Editing an antibody Fv against a bacterial NUDIX domain protein

A methionine on one of the target's strands stands out at this site, a greasy side chain on a surface rich in glutamates. The target is a bacterial NUDIX domain-containing protein, and the binder is an antibody Fv. Every structure and binding effect here is computed, and none is measured.

Target: MLLHRRTPALEVLLVHPGGPYWQRKDRGAWQIPKGEIEPGEDPETAARRETEEELGVALAGALRPLGDVRQAGGKWVTAFTLEQDLDPAAIRSNMFEIEWPPRSGTLQSFPEVSAARWLAVEEARRIMLPSQCPFLYRLVALVG

Starting design: VH: EVQLQQSGPVLVKPGASVKISCKASGYISTKTNFHWVRQSNGKSLEWIGRILLLNGVTSYKHNFKDKASLTVDKSSSTAYMELHSLTSEDSAVYYCARDGLGYWGQGTTLTVSS VL: QAVVTQESALTTSPGETVTLTCRSSTGDVEHLLNANWVQEKPDHLFTGLIAGGRVRKPGVPARFSGSLIGDKAALTITGAQTEDEAIYFCALKHSRRKVFGGGTKLTVL

The two are predicted to dock like this:
């Protein structure tokens, strides 16, 4: 889900993934809110559900499609956009556990989302996961 | 030592709602989730959803989104699952679990009988 | 989308080493990194054994170990004992959700 707003510049909401693998990365680590589609769930329904759950917020309004991209590792991502403002400080992330450091025998808890930011499209392009950048270009074509 | 105590068995009629509790005792981190799982016919497990004690954020398996409602009470370290619009297909044993599914409650048997 | 597959049943003998496996239908290794292994003994007694793919819960016997083998999560019991006769479930993390396998019934004769 690529959330957007106009203030008066076109801005998009990106998230920084939580966890120790991503903590040392900033440029190229920011992503759209996303998650996996479940059996019997259409992609638009999944995009809304996953975004609401990842951010701990409610979303309203009709989604508009942005098509697909292929990420590193061969994963396909289907995206939608929604015009909705939100306060990044009001985001409520879940926690997950992972063994860290590797082979330490120790579980540690990390937020699923470590940060969220509104960014102008040009700044988003510079820090976003490169494989997702086509969604920005498609958003600009869609809403101007 | 972490222990999870669930509320007792429930017998209800179709269409009813029920609320199952899960009280944690011992050391409790707010950074772990309460997971809810059901076991039907004594074999298969279905993950229903989870709630984080810290901030109350939830996630549900898609087919349980309208069936289950999860809440927590931080002051008592108690998680709750409310099940709505019950049918005989919802008859199962329901479990809560914590700390990466490491600690499990004793289970709550739900029987929905017409 | 995701189905988690386990062997339906395995038979071993006391003192033998047995390996139970768990895979996601997607084949993605990332789902295996948070694998959970849970033991169900008679009378609905559930005990968590392994979290995070390989981290034993405190108090779990050292004969239980978790690992990754190719595209599968594995639970290995080194030197199986008669009390290890149980049903073993894996759960894999798919985004913010857990997906259980069908369980493996382990018989120790």
């Amino acid at each position: 889900m690529l959330l957007h707003r106009r203030t008066p510049a076109l801005e998009v909401l990106l998230v920084h993934p939580g966890g120790p693998y991503w903590q040392r990365k900033d440029r190229g680590a920011w992503q759209i809110p996303k998650g996996e589609i479940e059996p019997g769930e259409d992609p638009e329904t999944a995009a809304r559900r996953e975004t609401e759950e990842e951010l701990g917020v409610a979303l309203a309004g009709a989604l508009r499609p942005l098509g697909d991209v292929r990420q590193a590792g061969g994963k396909w991502v289907t995206a939608f956009t929604l015009e909705q403002d939100l306060d990044p400080a009001a985001i409520r992330s879940n926690m997950f556990e992972i063994e860290w450091p590797p082979r330490s025998g120790t579980l540690q808890s990390f937020p699923e989302v470590s940060a969220a930011r509104w960014l102008a499209v040009e700044e988003a392009r510079r820090i976003m996961l490169p494989s997702q950048c086509p969604f920005l270009y498609r958003l600009v074509a869609l809403v101007g | 030592e972490v222990q999870l105590q669930q509320s007792g068995p429930v017998l209800v009629k179709p269409g009813a709602s029920v609320k199952i509790s899960c009280k944690a005792s011992g050391y409790i981190s707010t950074k772990t989730n309460f997971h809810w799982v059901r076991q039907s016919n004594g074999k298969s497990l279905e993950w229903i959803g989870r709630i984080l004690l810290l901030n109350g954020v939830t996630s549900y398996k898609h087919n349980f989104k309208d069936k289950a409602s999860l809440t927590v009470d931080k002051s008592s370290s108690t998680a709750y699952m409310e099940l709505h619009s019950l049918t005989s297909e919802d008859s199962a044993v329901y479990y809560c679990a914590r700390d990466g599914l490491g600690y499990w409650g004793q289970g709550t048997t739900l029987t929905v009988s017409s | 989308q995701a189905v988690v597959t386990q062997e339906s049943a395995l038979t071993t003998s006391p003192g033998e080493t047995v390996t139970l496996t768990c895979r996601s239908s997607t084949g993605d290794v990332e789902h295996l990194l948070n694998a959970n292994w849970v033991q169900e003994k008679p009378d609905h007694l559930f005990t968590g054994l392994i979290a995070g793919g390989r981290v034993r819960k405190p108090g779990v016997p050292a004969r239980f170990s978790g690992s990754l083998i190719g595209d599968k999560a594995a639970l290995t019991i080194t030197g199986a004992q008669t009390e290890d006769e149980a049903i073993y479930f894996c759960a894999l993390k798919h985004s913010r959700r857990k997906v259980f396998g069908g369980g493996t019934k382990l018989t120790v004769l």

H: and L: mark the binder's heavy and light chains, each numbered sequentially. Residues without a prefix belong to the target.

Step 1. The edits are H:D99T/L:H94F. H:Asp99 in CDR-H3 grazes Glu97, while L:His94 in CDR-L3 hydrogen-bonds to Glu36. In this variant, predicted binding is stronger than in the starting design. H:Thr99 and L:Phe94 only brush those glutamates, but L:His31 now hydrogen-bonds to Glu36 and L:Arg96 to the Lys34 backbone. Removing a negative charge near Glu97 may help, though neither edit is tested alone. This becomes the working design.

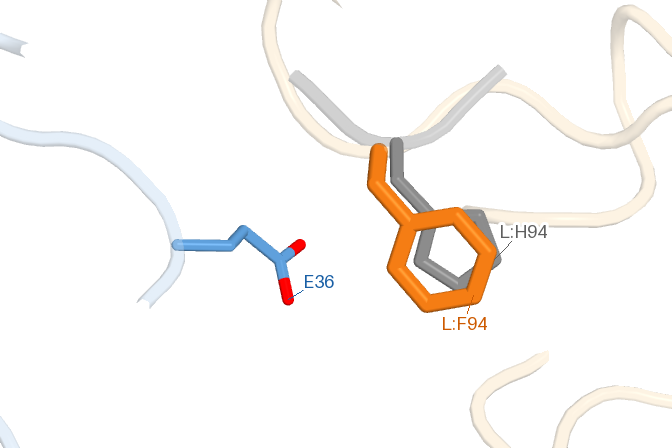
L:H94F beside Glu36, with the old side chain gray, the new one orange and target residues blue. Throughout, dashed lines are the polar contacts of just the one model drawn; only those that persist from model to model count as bonds in the text.

Step 2. Next is H:R50N/L:S95A. H:Arg50 in CDR-H2 forms a salt bridge with Glu112, and L:Ser95 hydrogen-bonds to the Glu36 backbone. With these edits, the binder is expected to hold the target more loosely. H:Asn50 finds Asn94, but the salt bridge and the serine's bond disappear, along with several backbone hydrogen bonds elsewhere. Those polar losses probably outweigh the gain, and both edits are dropped.

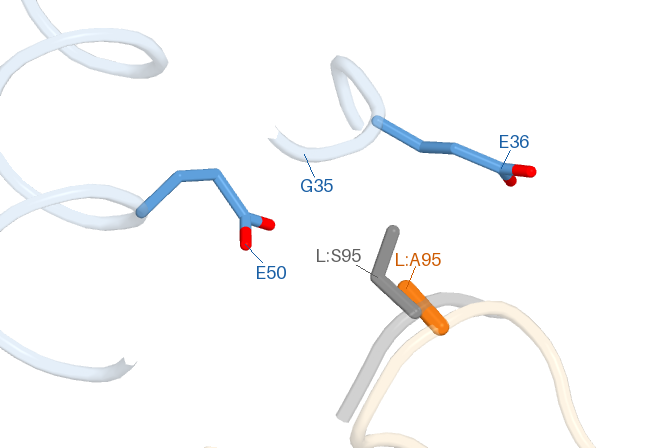
L:S95A with Gly35, Glu36 and Glu50.

Step 3. The binder is changed by H:N33Y/H:V57L/H:G100S/L:E30Q. H:Asn33 in CDR-H1 hydrogen-bonds to the Met95 backbone, and H:Val57 in CDR-H2 rests against Arg92 and Asn94. The H:Gly100 backbone bonds to Glu97, and L:Glu30 in CDR-L1 skims Lys75. What follows is a predicted improvement in binding. H:Tyr33 keeps the backbone bond, adds a bond to Asn94 and leans on Met95. H:Leu57 extends its reach to Ser93, H:Ser100 bonds to Glu97, and L:Gln30 puts a neutral amide near Glu36. Fuller coverage of Arg92 through Met95 and less negative charge are both plausible reasons. All four edits are kept.

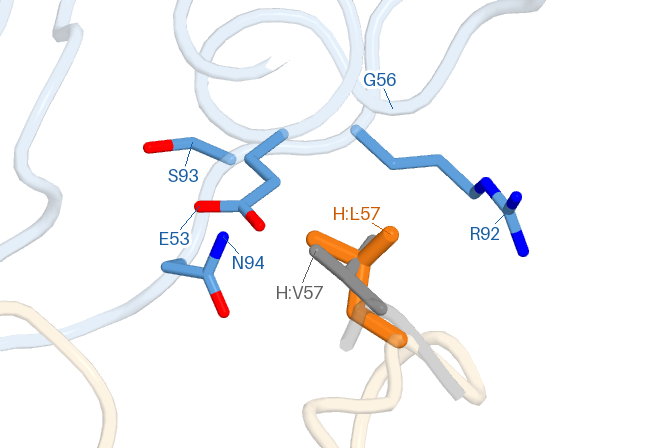
H:V57L with Arg92, Ser93, Asn94, Glu53 and Gly56.

Step 4. Here the edits are H:I28T/H:L53Q/L:N34H. H:Ile28 and H:Leu53 have no lasting contact with the target, and L:Asn34 in CDR-L1 only brushes Glu97. Swap these in and the model gives a stronger binder. The new side chains touch no more than the old ones, so the contacts do not explain the gain. The edits join the working design.

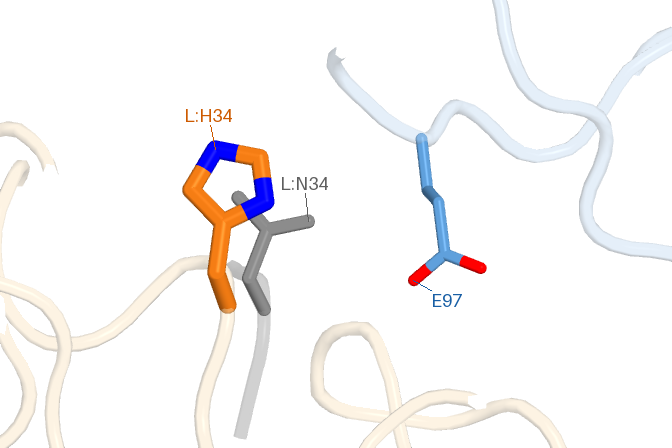
L:N34H beside Glu97.

Step 5. This step tries H:S29D/L:Q30E/L:H31N. H:Ser29 stays clear of the target, while L:Gln30 and L:His31 lightly touch Glu36. Predicted affinity relative to the working design falls sharply. H:Asp29 and L:Asn31 make no stable contact, and both L:Glu30 and the unchanged L:Asp28 now lie close to Glu36. Repulsion between carboxylates is a likely contributor. The edits are discarded.

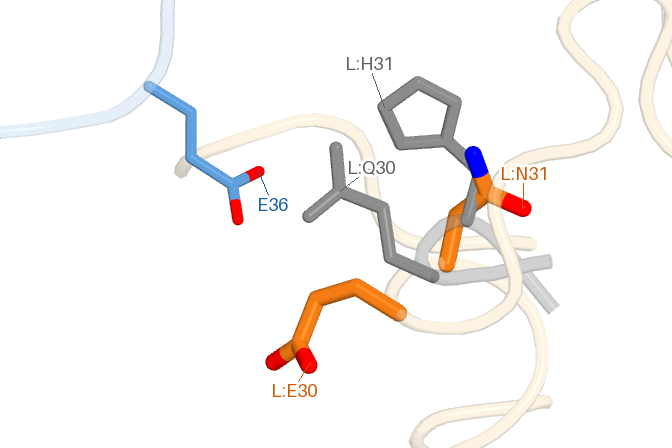
L:Q30E/L:H31N near Glu36.

Step 6. The edits are H:Y33F/L:F94M/L:R97Y. H:Tyr33 engages Asn94 and Met95, L:Phe94 now rests on Pro39, and L:Arg97 forms salt bridges with Glu38 and Glu53. The predicted call is much worse. H:Phe33 still leans on Met95, but without the hydroxyl its hydrogen bonds are gone. L:Met94 and L:Tyr97 lose touch with the target. Any of these losses could matter, and the working design stands.

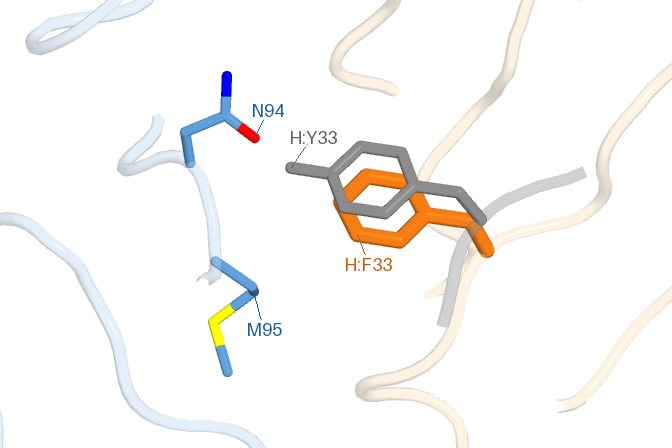
H:Y33F with Asn94 and Met95.

Step 7. Next comes H:G56I/H:S100F/L:R96A. H:Gly56 grazes Arg92, H:Ser100 bonds to Glu97, and L:Arg96 in CDR-L3 pairs with Glu50, Glu53 and Glu112. In this variant, modelled binding is weaker than in the working design. H:Ile56 adds little, H:Phe100 trades the hydrogen bond for packing against Glu97 and Leu107, and L:Ala96 reaches nothing. Leaving the glutamate cluster without its positive partner is the likeliest cost. Nothing is carried forward.

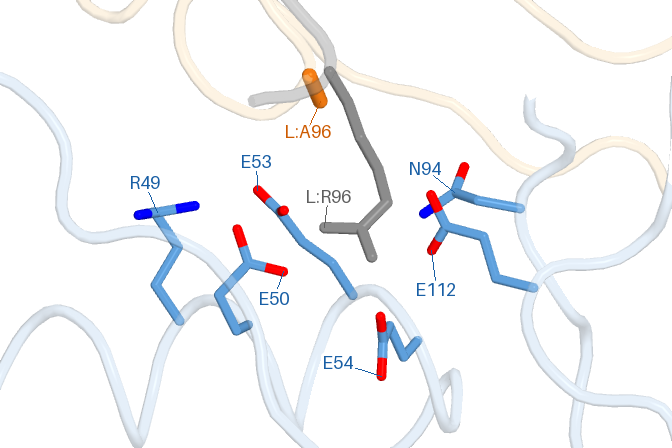
L:R96A with Arg49, Glu50, Glu53, Glu54, Asn94 and Glu112.

Step 8. The edits are H:L52E/H:G56E/L:T26S/L:R96H. H:Leu52 lies against Met95, H:Gly56 is near Arg92, L:Thr26 touches Pro39, and L:Arg96 sits among the glutamates. With these in place, the binder is predicted to bind far more loosely. No reliable complex emerges, so new contacts cannot be read. Plausibly, histidine is too short and too weakly charged to replace arginine, and glutamate is a poor neighbor for Met95. The edits are set aside.

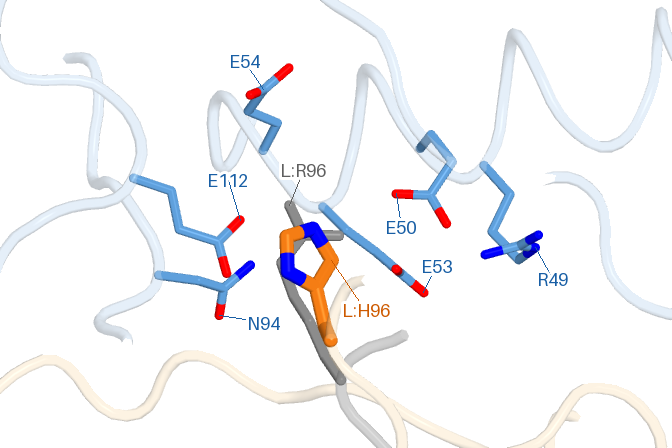
L:R96H with Arg49, Glu50, Glu53, Glu54, Asn94 and Glu112.

Step 9. The binder is changed by H:L57H/L:A51Y/L:R96K. H:Leu57 covers Arg92 through Asn94, framework residue L:Ala51 skims Leu107, and L:Arg96 holds its salt bridges. What follows is a large predicted loss of binding, with no trustworthy placement on the target. Lysine keeps the charge but lacks the broad guanidinium group that can span several carboxylates. Crowding by L:Tyr51 or the loss of the leucine could equally be responsible. The working design is unchanged.

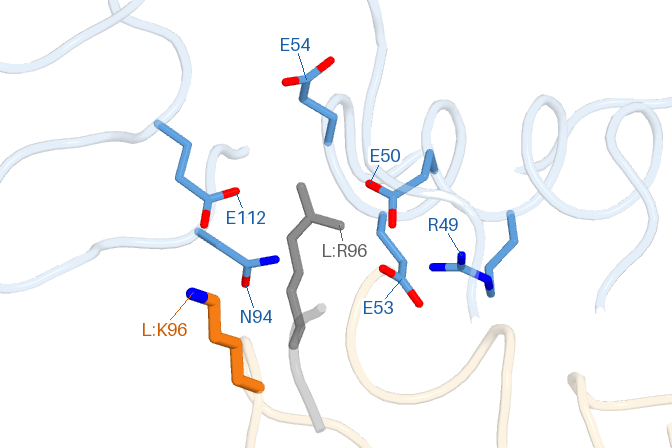
L:R96K with Arg49, Glu50, Glu53, Glu54, Asn94 and Glu112.

Step 10. This step tries H:Y33F/H:L52N/L:R54Q/L:R96Y. H:Tyr33 and H:Leu52 both contact Met95, L:Arg54 in CDR-L2 pairs with Glu99, and L:Arg96 with the glutamate cluster. Swap these in and the prediction is a much weaker binder. Its position on the target is uncertain. Removing two positive charges while disturbing the Met95 contacts probably takes away too much at once. None of the edits is kept.

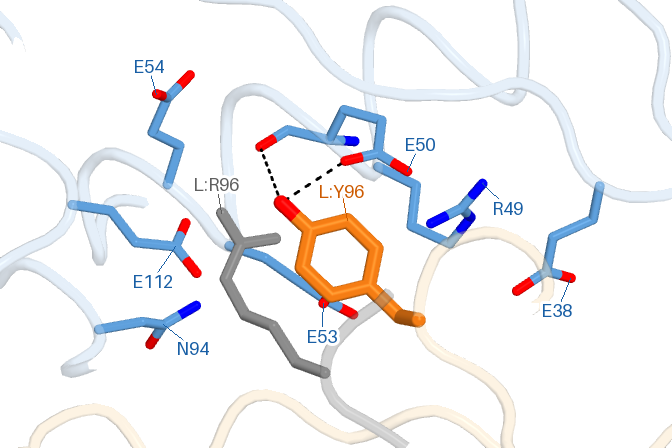
L:R96Y with Glu38, Arg49, Glu50, Glu53, Glu54, Asn94 and Glu112.

Step 11. The edits are H:G56T/H:L57E/L:F94Y. H:Gly56 brushes Arg92, H:Leu57 lies along the same target loop, and L:Phe94 rests on Pro39. Computed affinity relative to the working design falls steeply, and the model cannot settle on a binding arrangement. Although Arg92 is nearby, glutamate may suit this spot poorly, since it gives up nonpolar packing and is not far from Glu53. The other edits may contribute, and all are dropped.

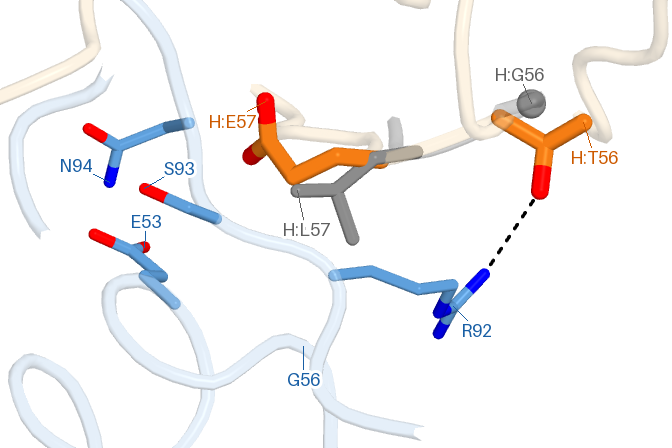
H:L57E/H:G56T with Arg92, Ser93, Asn94, Glu53 and Gly56.

Step 12. Next is H:L57D/L:R54W/L:R96Q. H:Leu57 contacts Arg92 through Asn94, L:Arg54 pairs with Glu99, and L:Arg96 with Glu50, Glu53 and Glu112. The predicted call is much worse, with no dependable model of the complex. Two positive charges go and a negative one arrives, which presumably suits this acidic surface badly. The working design stays.

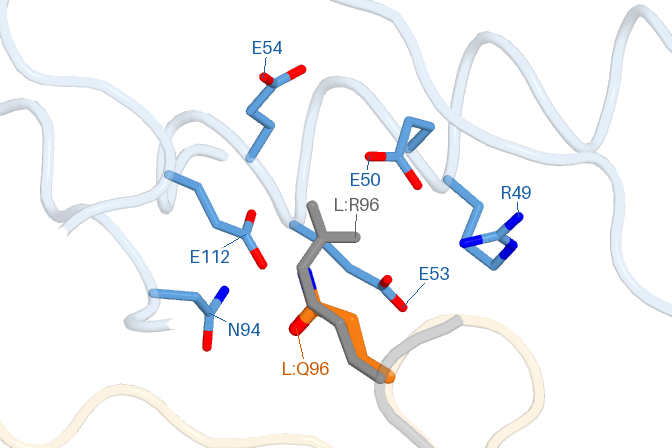
L:R96Q, laid onto the earlier design's pose, with Arg49, Glu50, Glu53, Glu54, Asn94 and Glu112.

Step 13. The edits are L:S95W/L:R97H. L:Ser95 hydrogen-bonds to Glu36 and Arg49, while L:Arg97 bridges Glu38 and Glu53. In this variant, predicted binding is weaker than in the working design. L:Trp95 lies against Gly35, Glu36 and Glu50 and bonds to the last of these, but L:His97 makes no lasting contact. L:Arg96 shifts from Glu53 to Glu54. The tryptophan's contacts apparently fail to make up for the lost salt bridges, and the edits are not kept.

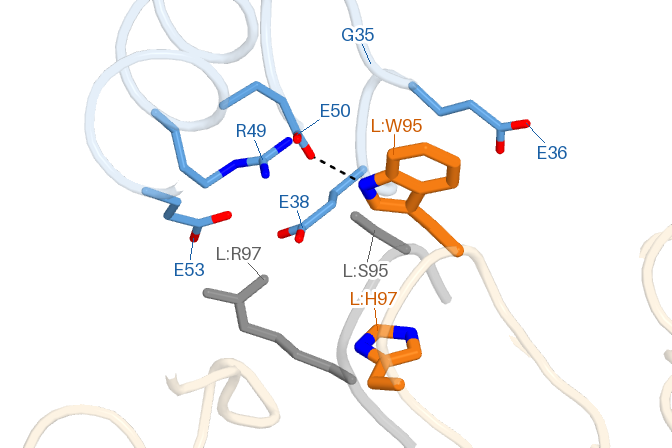
L:S95W/L:R97H with Gly35, Glu36, Glu38, Arg49, Glu50 and Glu53.

Step 14. The edits are H:T32L/H:S100H/L:S95R. H:Thr32 grazes Ser109, H:Ser100 bonds to Glu97, and L:Ser95 to Glu36 and Arg49. With these in place, the binder is expected to bind about as before. H:Leu32 still only grazes Ser109, H:His100 settles against Glu97 and Leu107, and L:Arg95 gains a salt bridge with Glu50. The serines' hydrogen bonds vanish, as does one from the H:Lys31 backbone to Ser109, so gains and losses may cancel. The working design is retained.

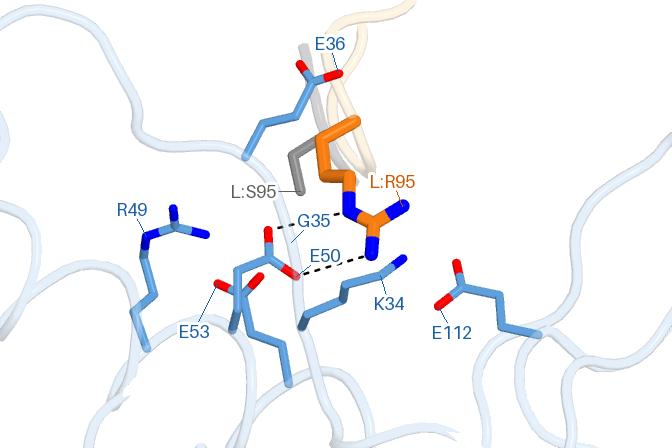
L:S95R with Lys34, Gly35, Glu36, Arg49, Glu50, Glu53 and Glu112.

The best design overall comes from step 4 and carries the edits of steps 1, 3 and 4. It is predicted to bind far better than the start, with moderate confidence in the modelled interface.

Final design: VH: EVQLQQSGPVLVKPGASVKISCKASGYTSTKTYFHWVRQSNGKSLEWIGRILQLNGLTSYKHNFKDKASLTVDKSSSTAYMELHSLTSEDSAVYYCARTSLGYWGQGTTLTVSS VL: QAVVTQESALTTSPGETVTLTCRSSTGDVQHLLHANWVQEKPDHLFTGLIAGGRVRKPGVPARFSGSLIGDKAALTITGAQTEDEAIYFCALKFSRRKVFGGGTKLTVL

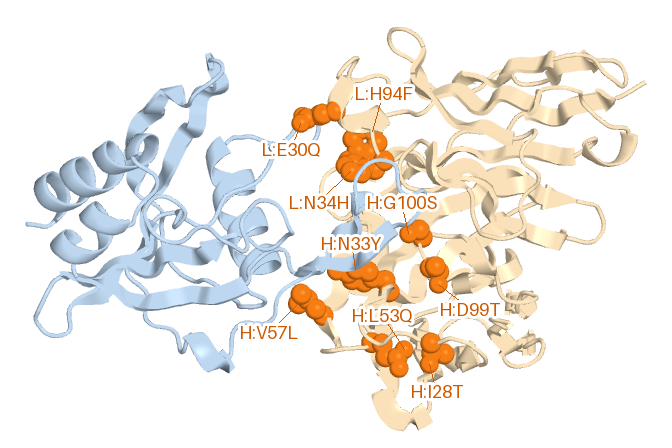
The whole final complex, with the target pale blue, the binder pale orange and side chains that differ from the start as orange spheres.

Since edits always come in groups, what this target wants at any single position is an inference. The predictions favor arginines facing its glutamates: L:Arg96 for Glu50, Glu53 and Glu112, L:Arg97 for Glu38 and Glu53, and L:Arg54 for Glu99. Along Arg92 through Met95, they favor nonpolar packing from H:Leu52 and H:Leu57, hydrogen bonds from H:Arg50 and H:Asn55, and H:Tyr33, which supplies both. L:Phe94 covers Pro39. Serine serves at H:100 and L:95, although histidine and arginine, respectively, appear tolerated there in combination. The predictions argue against adding carboxylates near Glu36 or at H:52 and H:57, removing the hydroxyl of H:Tyr33, and replacing the CDR-L3 arginines.